# Fitting a nanobody to a helical site on a DUF4037 protein

A surface that mixes oily and charged side chains poses a chemical problem: a binder must cover the oily parts without cutting the charges off from water and leaving them unpartnered. Here that surface is a largely helical site on a DUF4037 domain-containing protein from an unclassified Ktedonobacter, and the binder is a 125-residue nanobody. All structures and binding outcomes below are computational predictions, not assay results.

Target sequence: MIHQWQQQAHLYPDALSVAVINRHALIDHFWRWEMLLHRQQNLMLLYHTFSQVQMKVLHVLLGINHVYFFGFKWLDVVEHRLSIAPAGLSDRLRQVYQTEPVAGAQQLAALVEETYDLVEQHVPGVDVDRLRRIFRYRRPSWEQSPPV

Starting nanobody: DVQLVESGGGLVQPGGSLRLSCAASGRTFRYYSMGWFRQAPGKAREFVVAIDTDGRTEDAVSLEGRFTISRDNAKNTVYLQINSLRPEDTAVYYCASLILWFSDGVYRPPYWLYWGQGTLVTVSS

A model of the two together, with the target as the first chain:
Amino acid sequence: MIHQWQQQAHLYPDALSVAVINRHALIDHFWRWEMLLHRQQNLMLLYHTFSQVQMKVLHVLLGINHVYFFGFKWLDVVEHRLSIAPAGLSDRLRQVYQTEPVAGAQQLAALVEETYDLVEQHVPGVDVDRLRRIFRYRRPSWEQSPPV
Amino acid sequence: DVQLVESGGGLVQPGGSLRLSCAASGRTFRYYSMGWFRQAPGKAREFVVAIDTDGRTEDAVSLEGRFTISRDNAKNTVYLQINSLRPEDTAVYYCASLILWFSDGVYRPPYWLYWGQGTLVTVSS
């Protein structure tokens, strides 16, 4: 019985990869980063948003690589198993928080776009064009900007 | 990351025209917004014009539409057409790229990810 669940924990079918990616790949709240930074000056909610986006990127990469997620305490170990991933992933994830917030947002957006490229290349059952359109949503030009 | 190389700068007479090119390499060009900035001697770097991934443009109002940006995704190249050149247009022109279009922030140099080395445009009086 324990041997059987251990064997099942090692299996990761292609259909599960598609399901995991479809569950986690939608990023529809990142466009708020500008408002959170400049208008509201709410760094806590800004970095919470960054963390949520990074977790979606991680779950998608796990899906591409057929790796189960067993919790945050295994993150460093799991990253060694991400053979299909953006170059310099670990350093780039840290750098998002170690730089000026606008530069961090741009760097995180680059990781998202590269992750969508990898989905497009490796997982044909996912509508990547839709994901990019939603991620790239910009506020209409008639909305006011936050104060400088 | 993206590497940007400008070309086409030089000496021109007032009233003339010039086309600058910016060749991009590295990551997929079609996902980056592109822009041009300029820096006259002793001045801060200032926004000229930008183009997003869908071809929509934003330009500095003070330049009176004399600067037109275009992009060729097949060649990974962005262009700056400068018409009716004036002596005050003398500057080093920089190509830059970003991903997040920040409508009120595209004019701010610190928000841009990657920069070229620049190409000098000199307009003699």
């Amino acid at each position: 019985m324990i041997h059987q669940w251990q064997q099942q924990a090692h299996l990761y079918p292609d259909a599960l990869s598609v399901a995991v990616i479809n569950r986690h790949a939608l990023i529809d709240h990142f466009w708020r980063w500008e408002m959170l930074l400049h208008r509201q000056q709410n760094l806590m909610l800004l970095y919470h948003t960054f963390s949520q986006v990074q977790m979606k990127v991680l779950h998608v990469l796990l899906g591409i690589n057929h790796v189960y997620f067993f919790g945050f305490k295994w993150l460093d170990v799991v990253e060694h198993r991400l053979s299909i991933a953006p170059a310099g992933l670990s350093d780039r994830l840290r750098q998002v928080y170690q730089t000026e917030p606008v530069a961090g947002a741009q760097q995180l957006a680059a990781l998202v776009e590269e992750t969508y490229d990898l989905v497009e290349q490796h997982v044909p059952g996912v509508d990547v064009d839709r994901l990019r359109r939603i991620f790239r949503y910009r506020r209409p030009s008639w909305e006011q900007s936050p104060p400088v | 990351d993206v590497q940007l190389v400008e070309s086409g700068g030089g000496l021109v007479q007032p009233g003339g025209s010039l086309r600058l090119s910016c060749a991009a390499s590295g990551r997929t060009f079609r996902y980056y917004s592109m822009g041009w900035f300029r820096q006259a001697p002793g001045k801060a770097r200032e926004f000229v014009v930008a183009i997003d991934t869908d071809g929509r443009t934003e330009d500095a109002v003070s330049l009176e539409g004399r600067f037109t940006i275009s992009r060729d995704n097949a060649k990974n190249t962005v262009y700056l057409q400068i018409n009716s050149l004036r002596p005050e247009d003398t500057a080093v022109y920089y190509c830059a790229s970003l991903i997040l279009w920040f409508s009120d922030g595209v004019y701010r140099p610190p928000y841009w990810l990657y920069w070229g080395q620049g190409t000098l445009v000199t307009v003699s009086s």

Numbering runs sequentially along each chain and follows no antibody scheme. The nanobody initially makes most of its contacts through CDR3, its third binding loop. Each trial is built on and compared with the parent sequence, the best design so far.

## Y31R+P110S+Y111T

If only improvements are worth keeping, does Y31R+P110S+Y111T qualify? It doesn't; predicted binding is about flat, and the parent sequence stays.

In CDR1, the binder's Tyr31 hydrogen-bonds to target Arg132. Arginine instead forms salt bridges with target Glu113, Asp117 and Glu120, though it brings a like charge near Arg132. In CDR3, Ser110 only grazes the target, while Thr111 still touches target Val102 but loses the tyrosine's hydrogen bonds to His38 and Gln106. Gains and losses may cancel.

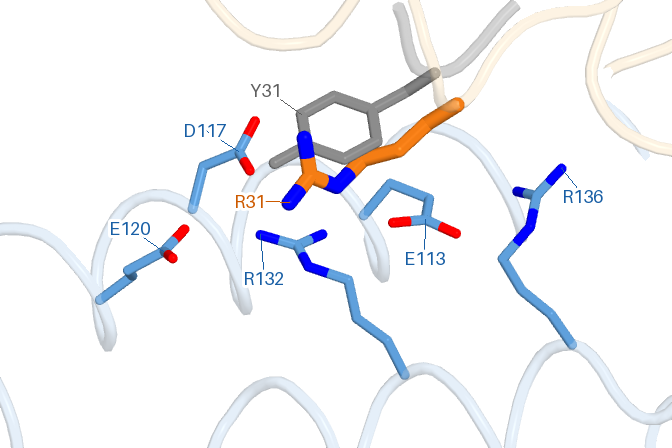
Y31R near target Glu113, Asp117, Glu120 and Arg132, with the old side chain gray, the new one orange and target residues blue. These views use one predicted model apiece and draw its polar contacts as dashes; the text follows the consensus of the predictions, so the two can differ.

## T28S+I99V+Y107E

True or false: T28S+I99V+Y107E costs the nanobody some binding. True, binding is predicted to fall.

The binder's Ile99 rests against target Ala109 and Ala110, and valine is one carbon smaller. Binder Thr28 only brushes target Asp117, and binder Tyr107 has no lasting contact. The variant cannot be placed reliably on the target, so its new contacts are unknown and no single substitution can be blamed.

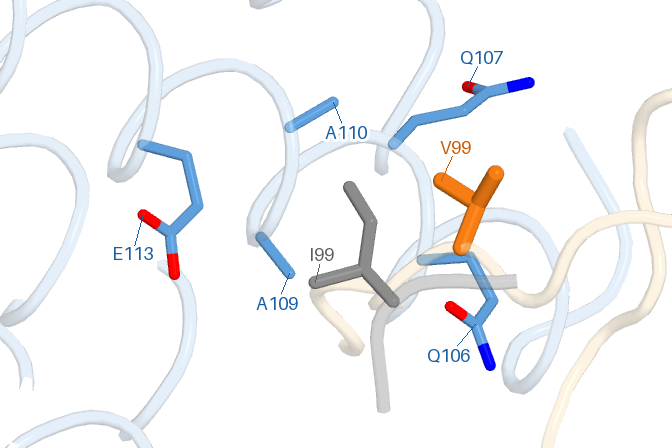
I99V, overlaid on the parent pose, near target Gln106, Ala109 and Ala110.

## R27Y+T28H+L100Q

Does R27Y+T28H+L100Q hold the target as well as before? No, it is predicted to hold less well, with no dependable pose.

The binder's Leu100 sits among target Phe30, Trp33, Ala105, Gln106 and Ala109, a mostly nonpolar pocket. Glutamine would bury a polar amide there, a plausible cost, although the two CDR1 substitutions may also contribute.

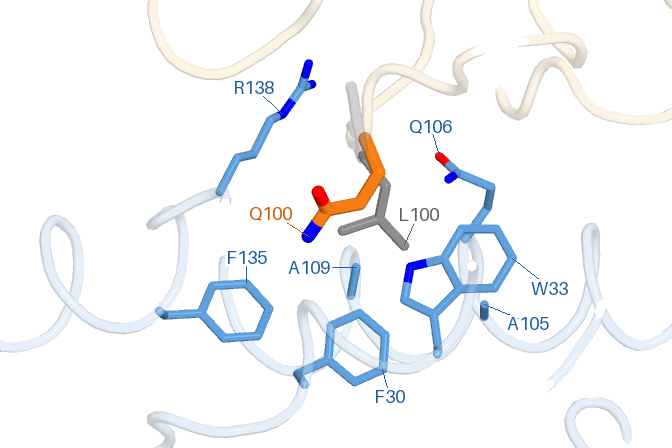
L100Q near target Phe30, Trp33, Ala105 and Ala109.

## L98F+I99V+L113G

Does binding go down after L98F+I99V+L113G? Yes, the prediction goes down, and the pose becomes uncertain.

The binder's Leu113 lies against target Gln106 and Gln107, and glycine removes that side chain entirely. Binder position 98, at the fringe of target Gln106, grows as position 99 shrinks. Lost contact or a reshaped CDR3 could be responsible.

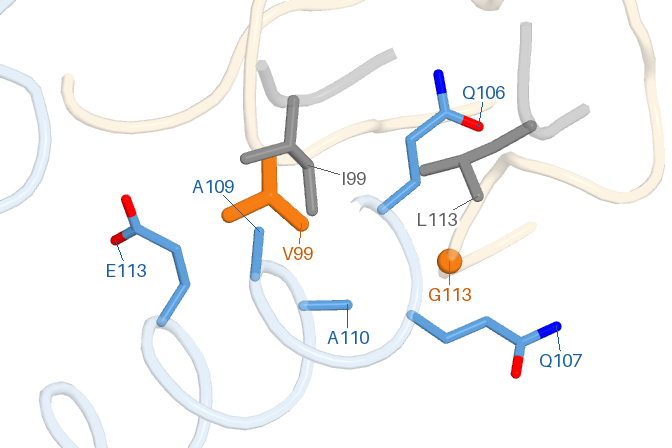
I99V and L113G near target Gln106, Gln107, Ala109 and Ala110.

## T28P+D52N+D104P

Does T28P+D52N+D104P earn a place as an improvement? It doesn't; computed binding is about level, so it is set aside.

Binder Thr28 and Asp104 lose faint contacts with target Asp117 and Glu34, and position 52 in CDR2 makes no steady contact either way. The pose shifts, however. Binder Arg27 gains a salt bridge to target Asp117 and binder Ile99 reaches target Glu113, while binder Tyr31 loses its hydrogen bond to target Arg132. This looks like an even exchange.

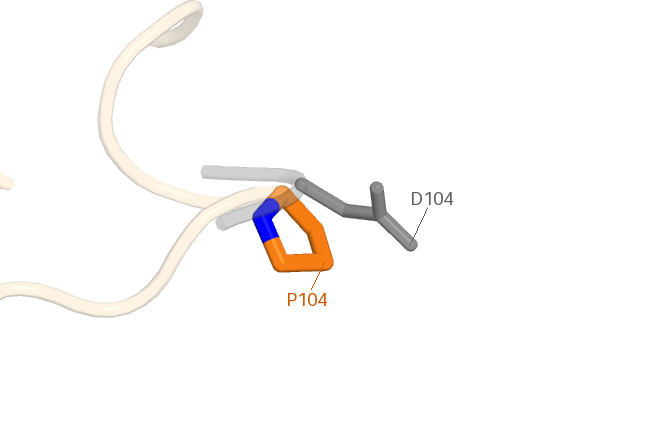
D104P, with the old binder overlaid on the new pose and no target residue near enough to draw.

## L100D+Y107F+L113H

True or false: L100D+Y107F+L113H gives up some binding. True, the model predicts a loss and finds no reliable placement.

Aspartate at binder position 100 would put a charge beside target Phe30 and Trp33, and stripping water from a charge is expensive. Histidine also alters the binder surface facing target Gln106 and Gln107, while binder position 107 loses a hydroxyl. Aspartate is the likeliest culprit, but it is not tested alone.

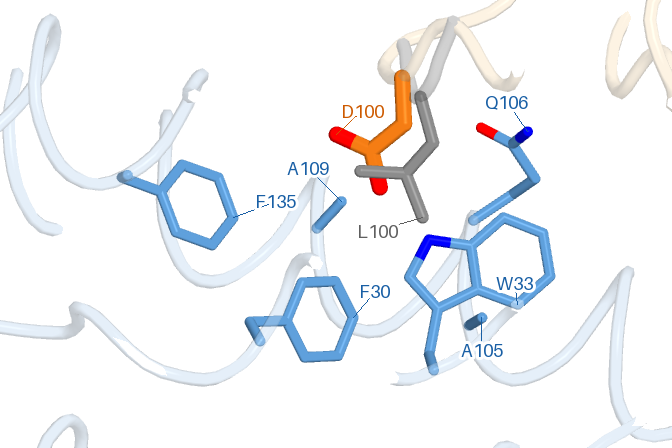
L100D, overlaid on the parent pose, near target Phe30, Trp33 and Ala109.

## Y111T

Does the nanobody hold on as well with Y111T alone? No, its predicted hold weakens, and its placement is unclear.

The binder's Tyr111 covers target His38 and Val102 and hydrogen-bonds to His38. Threonine is much shorter and probably leaves that patch exposed. The level outcome of the first trial suggests that other substitutions can compensate.

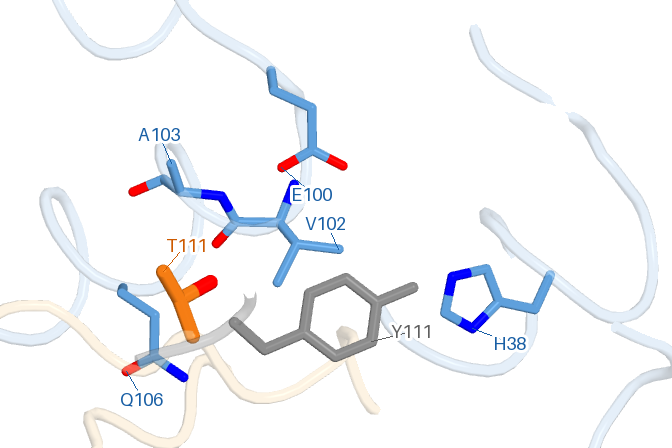
Y111T, overlaid on the parent pose, near target His38, Val102 and Gln106.

## L100P

After L100P, does binding drop? Yes, it drops in the prediction, with no trustworthy pose.

The binder's Leu100 both fills the pocket at target Phe30 and Trp33 and forms a backbone hydrogen bond with target Gln106. Proline is shorter, lacks a backbone NH and constrains the loop, so it could disturb both roles. Nonpolar character alone seems insufficient here.

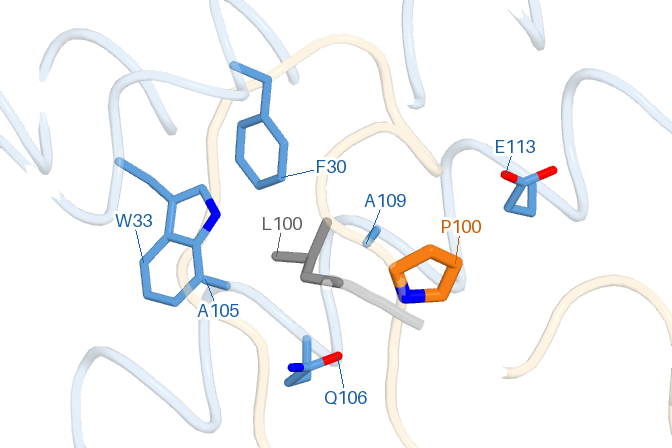
L100P, overlaid on the parent pose, near target Phe30, Trp33 and Gln106.

## Y31F+T53R+L100V

With room only for improvements, does Y31F+T53R+L100V qualify? It doesn't; expected binding goes down, and no pose is convincing.

Phenylalanine lacks the hydroxyl that binder Tyr31 can offer target Arg132. Binder Thr53 hydrogen-bonds to target Arg136, which an arginine might repel. Valine at binder position 100 would reach less deeply toward target Phe30 and Trp33. Any of these could matter.

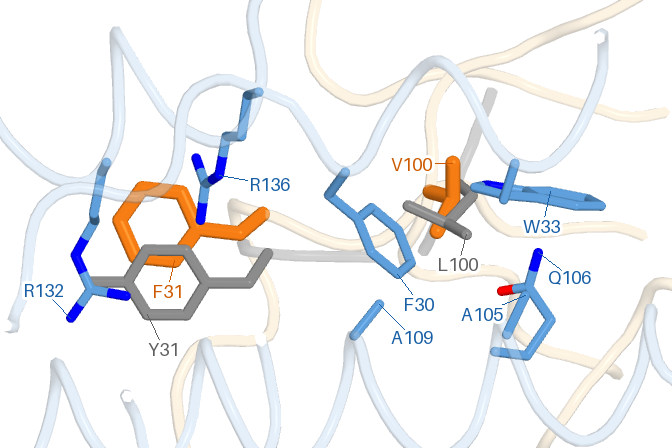
L100V and Y31F near target Phe30, Trp33, Arg132 and Arg136.

## I99F

True or false: I99F costs some binding. True, predicted binding declines, and the nanobody has no well-defined position.

The binder's Ile99 meets a target helix at Ala109 and Ala110, with its backbone bonded to target Gln106. Alanines allow a close approach, so a bulky ring may prop the loop away from the helix.

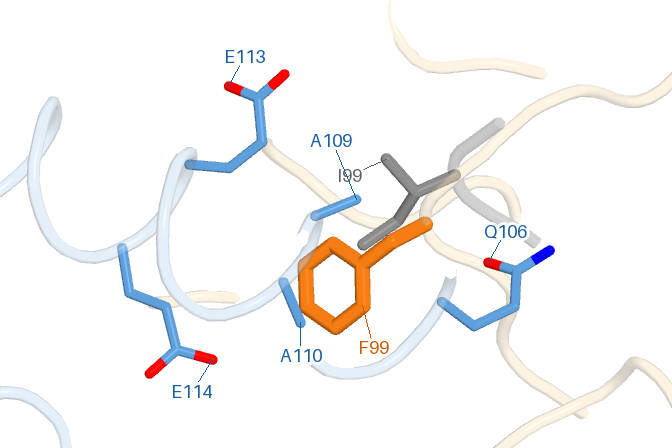
I99F near target Gln106, Ala109, Ala110 and Glu113.

## R30S+L98G+R108Q

Is the target held as well after R30S+L98G+R108Q? No, the modelled hold is weaker and the pose unresolved.

Binder Arg30 skims target Glu120, binder Leu98 skims target Gln106, and binder Arg108 has no stable partner. Such light contacts do not explain the loss. Removing positive charge near acidic residues, or loosening CDR3 with glycine, might.

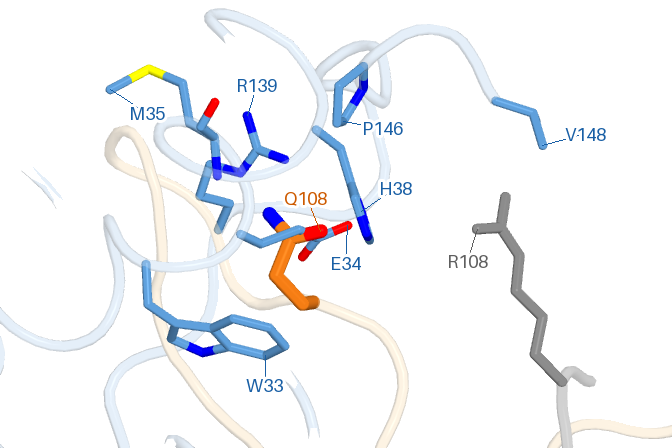
R108Q, overlaid on the parent pose, near target Trp33, Glu34 and His38.

## F102L+G105F+Y111T

Does binding go down with F102L+G105F+Y111T? No, it is predicted to go up, and this variant becomes the parent sequence.

Binder Gly105 has no steady contact, but phenylalanine there lies against target Leu37, His38 and Val102. Binder Thr111 keeps only target Val102, and binder Leu102 keeps target Glu34 while releasing Trp33. Binder Ile99, Asp104 and Pro110 also gain contact with target Glu113, His38 and Glu100, respectively.

Since Y111T alone does worse, the new ring plausibly takes over the patch that the tyrosine vacates, although G105F is not isolated.

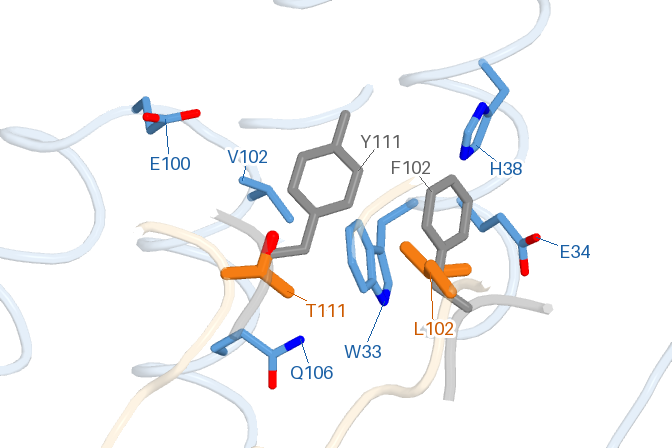
Y111T and F102L near target Trp33, Glu34, His38 and Val102.

## S103K

Does S103K qualify as an improvement? It does; predicted binding rises, and the lysine joins the parent sequence.

Binder Ser103 has no persistent contact, and lysine only just reaches target Glu34. The gain belongs to this substitution, but the contacts hardly explain it. Attraction between opposite charges is possible, though no salt bridge appears.

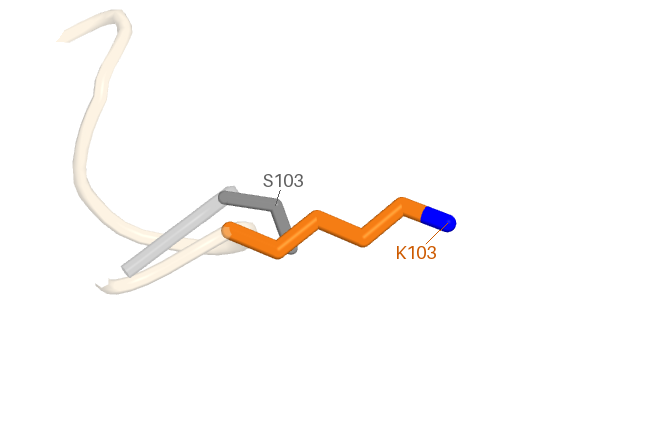
S103K, with no target residue close enough to draw.

## T28F+F105L+T111N

True or false: T28F+F105L+T111N sacrifices some binding. True, and the predicted loss is large, leaving no credible pose.

Leucine replaces the binder ring covering target Leu37, His38 and Val102, while the more polar asparagine replaces the binder threonine beside Val102. Weakening both contacts with this patch could explain the fall, although the added bulk at binder position 28 may share the blame.

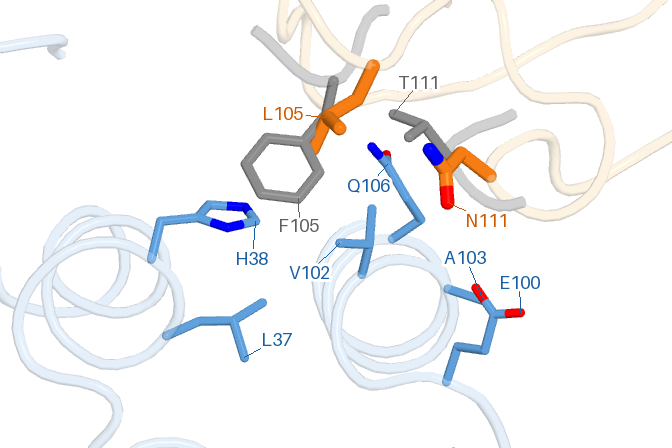
F105L and T111N near target Leu37, His38 and Val102.

## L98A

Does the L98A variant keep its hold on the target? No, it is predicted to hold far less well, with no settled pose.

The binder's Leu98 makes only glancing contact with target Gln106, too little to explain such a drop. It may help shape CDR3 in this parent sequence.

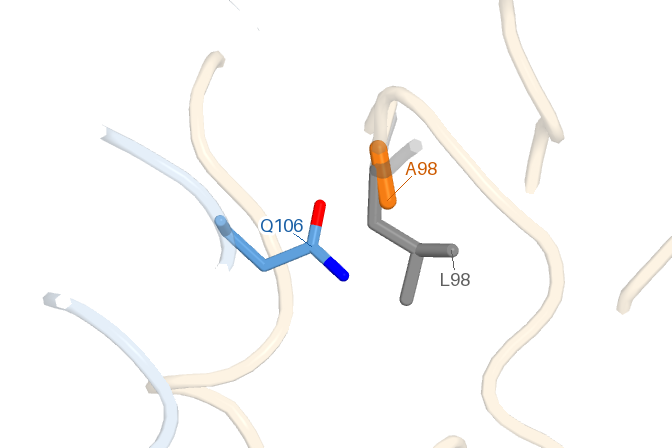
L98A beside target Gln106.

## Y31R+L98A+I99V

After Y31R+L98A+I99V, does binding fall? No, the prediction rises, and all three substitutions enter the parent sequence.

Binder Arg31 trades the tyrosine's hydrogen bond to target Arg132 for salt bridges with Glu113 and Asp117, despite the nearby like charge of Arg132. Binder Val99 leaves target Glu113, keeps Ala109, Ala110 and Gln106, and adds a backbone hydrogen bond to Arg136. Binder Leu100 exchanges target Ala105 for Phe135, while binder Ala98 still grazes target Gln106.

L98A alone does far worse, so its effect depends on its companions. Perhaps the smaller side chains let the loop reseat while arginine anchors CDR1.

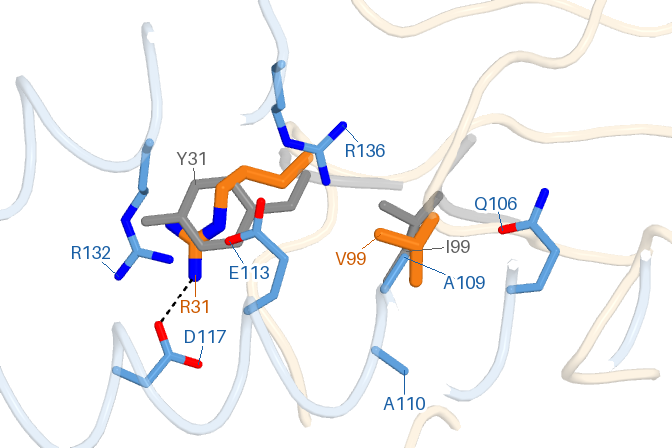
I99V and Y31R near target Ala109, Glu113, Asp117, Arg132 and Arg136.

## T28S+R56N+P110S

Keeping only improvements, would you keep T28S+R56N+P110S? You would not; computed binding goes down.

Binder Ser110 adds a hydrogen bond to target Glu100, but lacks proline's rigidity. Binder position 56 loses a faint contact with target Arg138, and position 28 remains without a partner. Binder Leu100 moves from target Phe135 back to Ala105. The cause is unclear, but an extra hydrogen bond evidently need not improve a design.

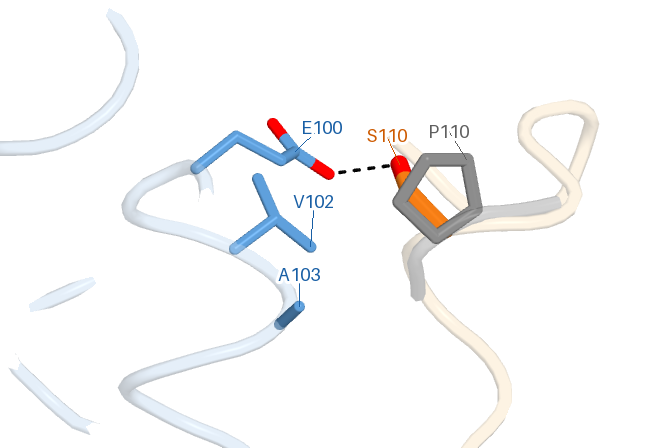
P110S near target Glu100, Val102 and Ala103.

## Y107E

True or false: Y107E costs the nanobody binding. True, predicted binding falls sharply, and the variant cannot be positioned with confidence.

The binder's Tyr107 has no sustained target contact, so lost contacts do not explain this. Glutamate might be repelled by target Glu34, or the ring might support the loop. The same substitution is also present in the second trial's weaker variant.

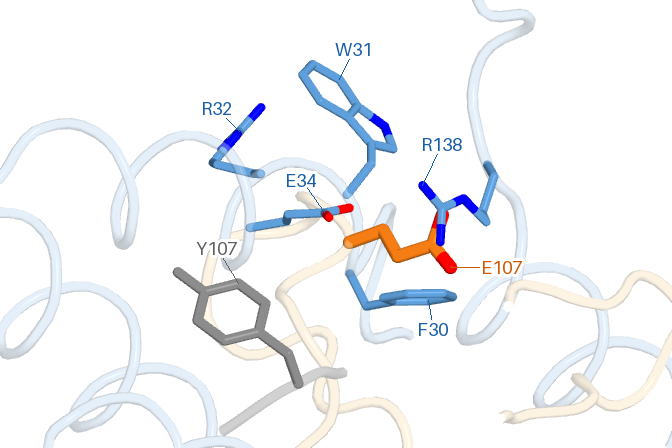
Y107E, overlaid on the parent pose, near target Phe30, Arg32, Glu34 and Arg138.

## The resulting design

The best design overall is Y31R+L98A+I99V+F102L+S103K+G105F+Y111T. It is predicted to bind far better than the starting nanobody, and its interface is modelled with confidence.

Final nanobody: DVQLVESGGGLVQPGGSLRLSCAASGRTFRRYSMGWFRQAPGKAREFVVAIDTDGRTEDAVSLEGRFTISRDNAKNTVYLQINSLRPEDTAVYYCASAVLWLKDFVYRPPTWLYWGQGTLVTVSS

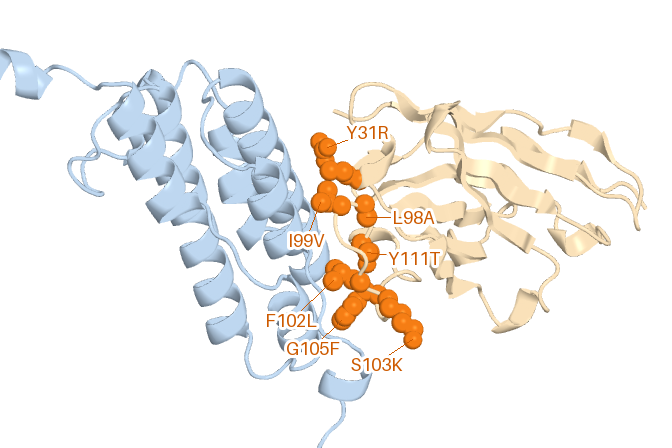
The whole final complex, with the target pale blue, the binder pale orange and side chains that differ from the start as orange spheres.

## What this target asks of a binder

The predictions favor covering two largely nonpolar patches. Binder Leu100 fills the one formed by target Phe30, Trp33, Ala109 and Phe135, and every variant replacing it does worse. The other, at target Leu37, His38 and Val102, suits an aromatic ring, supplied by binder Phe105 with a small Thr111 alongside.

A compact, branched side chain at binder position 99 fits over target Ala109 and Ala110. Target Gln106 hydrogen-bonds to the binder backbone at positions 99, 100 and 111 and lies against binder Leu113, so loop shape probably matters as much as side-chain chemistry.

Around these patches, the favored design meets acidic residues with positive charge. Binder Arg31 pairs with target Glu113 and Asp117, binder Arg27 with target Glu114 and Asp117, and binder Arg108 with target Glu100. Binder Lys103 helps near target Glu34, where its modelled hydrogen bond uses the backbone.

The predictions argue against polar or shortened side chains at binder position 100, phenylalanine at 99 and glutamate at 107. They also disfavor shrinking binder Leu98 or Tyr111 alone, since those substitutions appear in improved designs only with accompanying changes.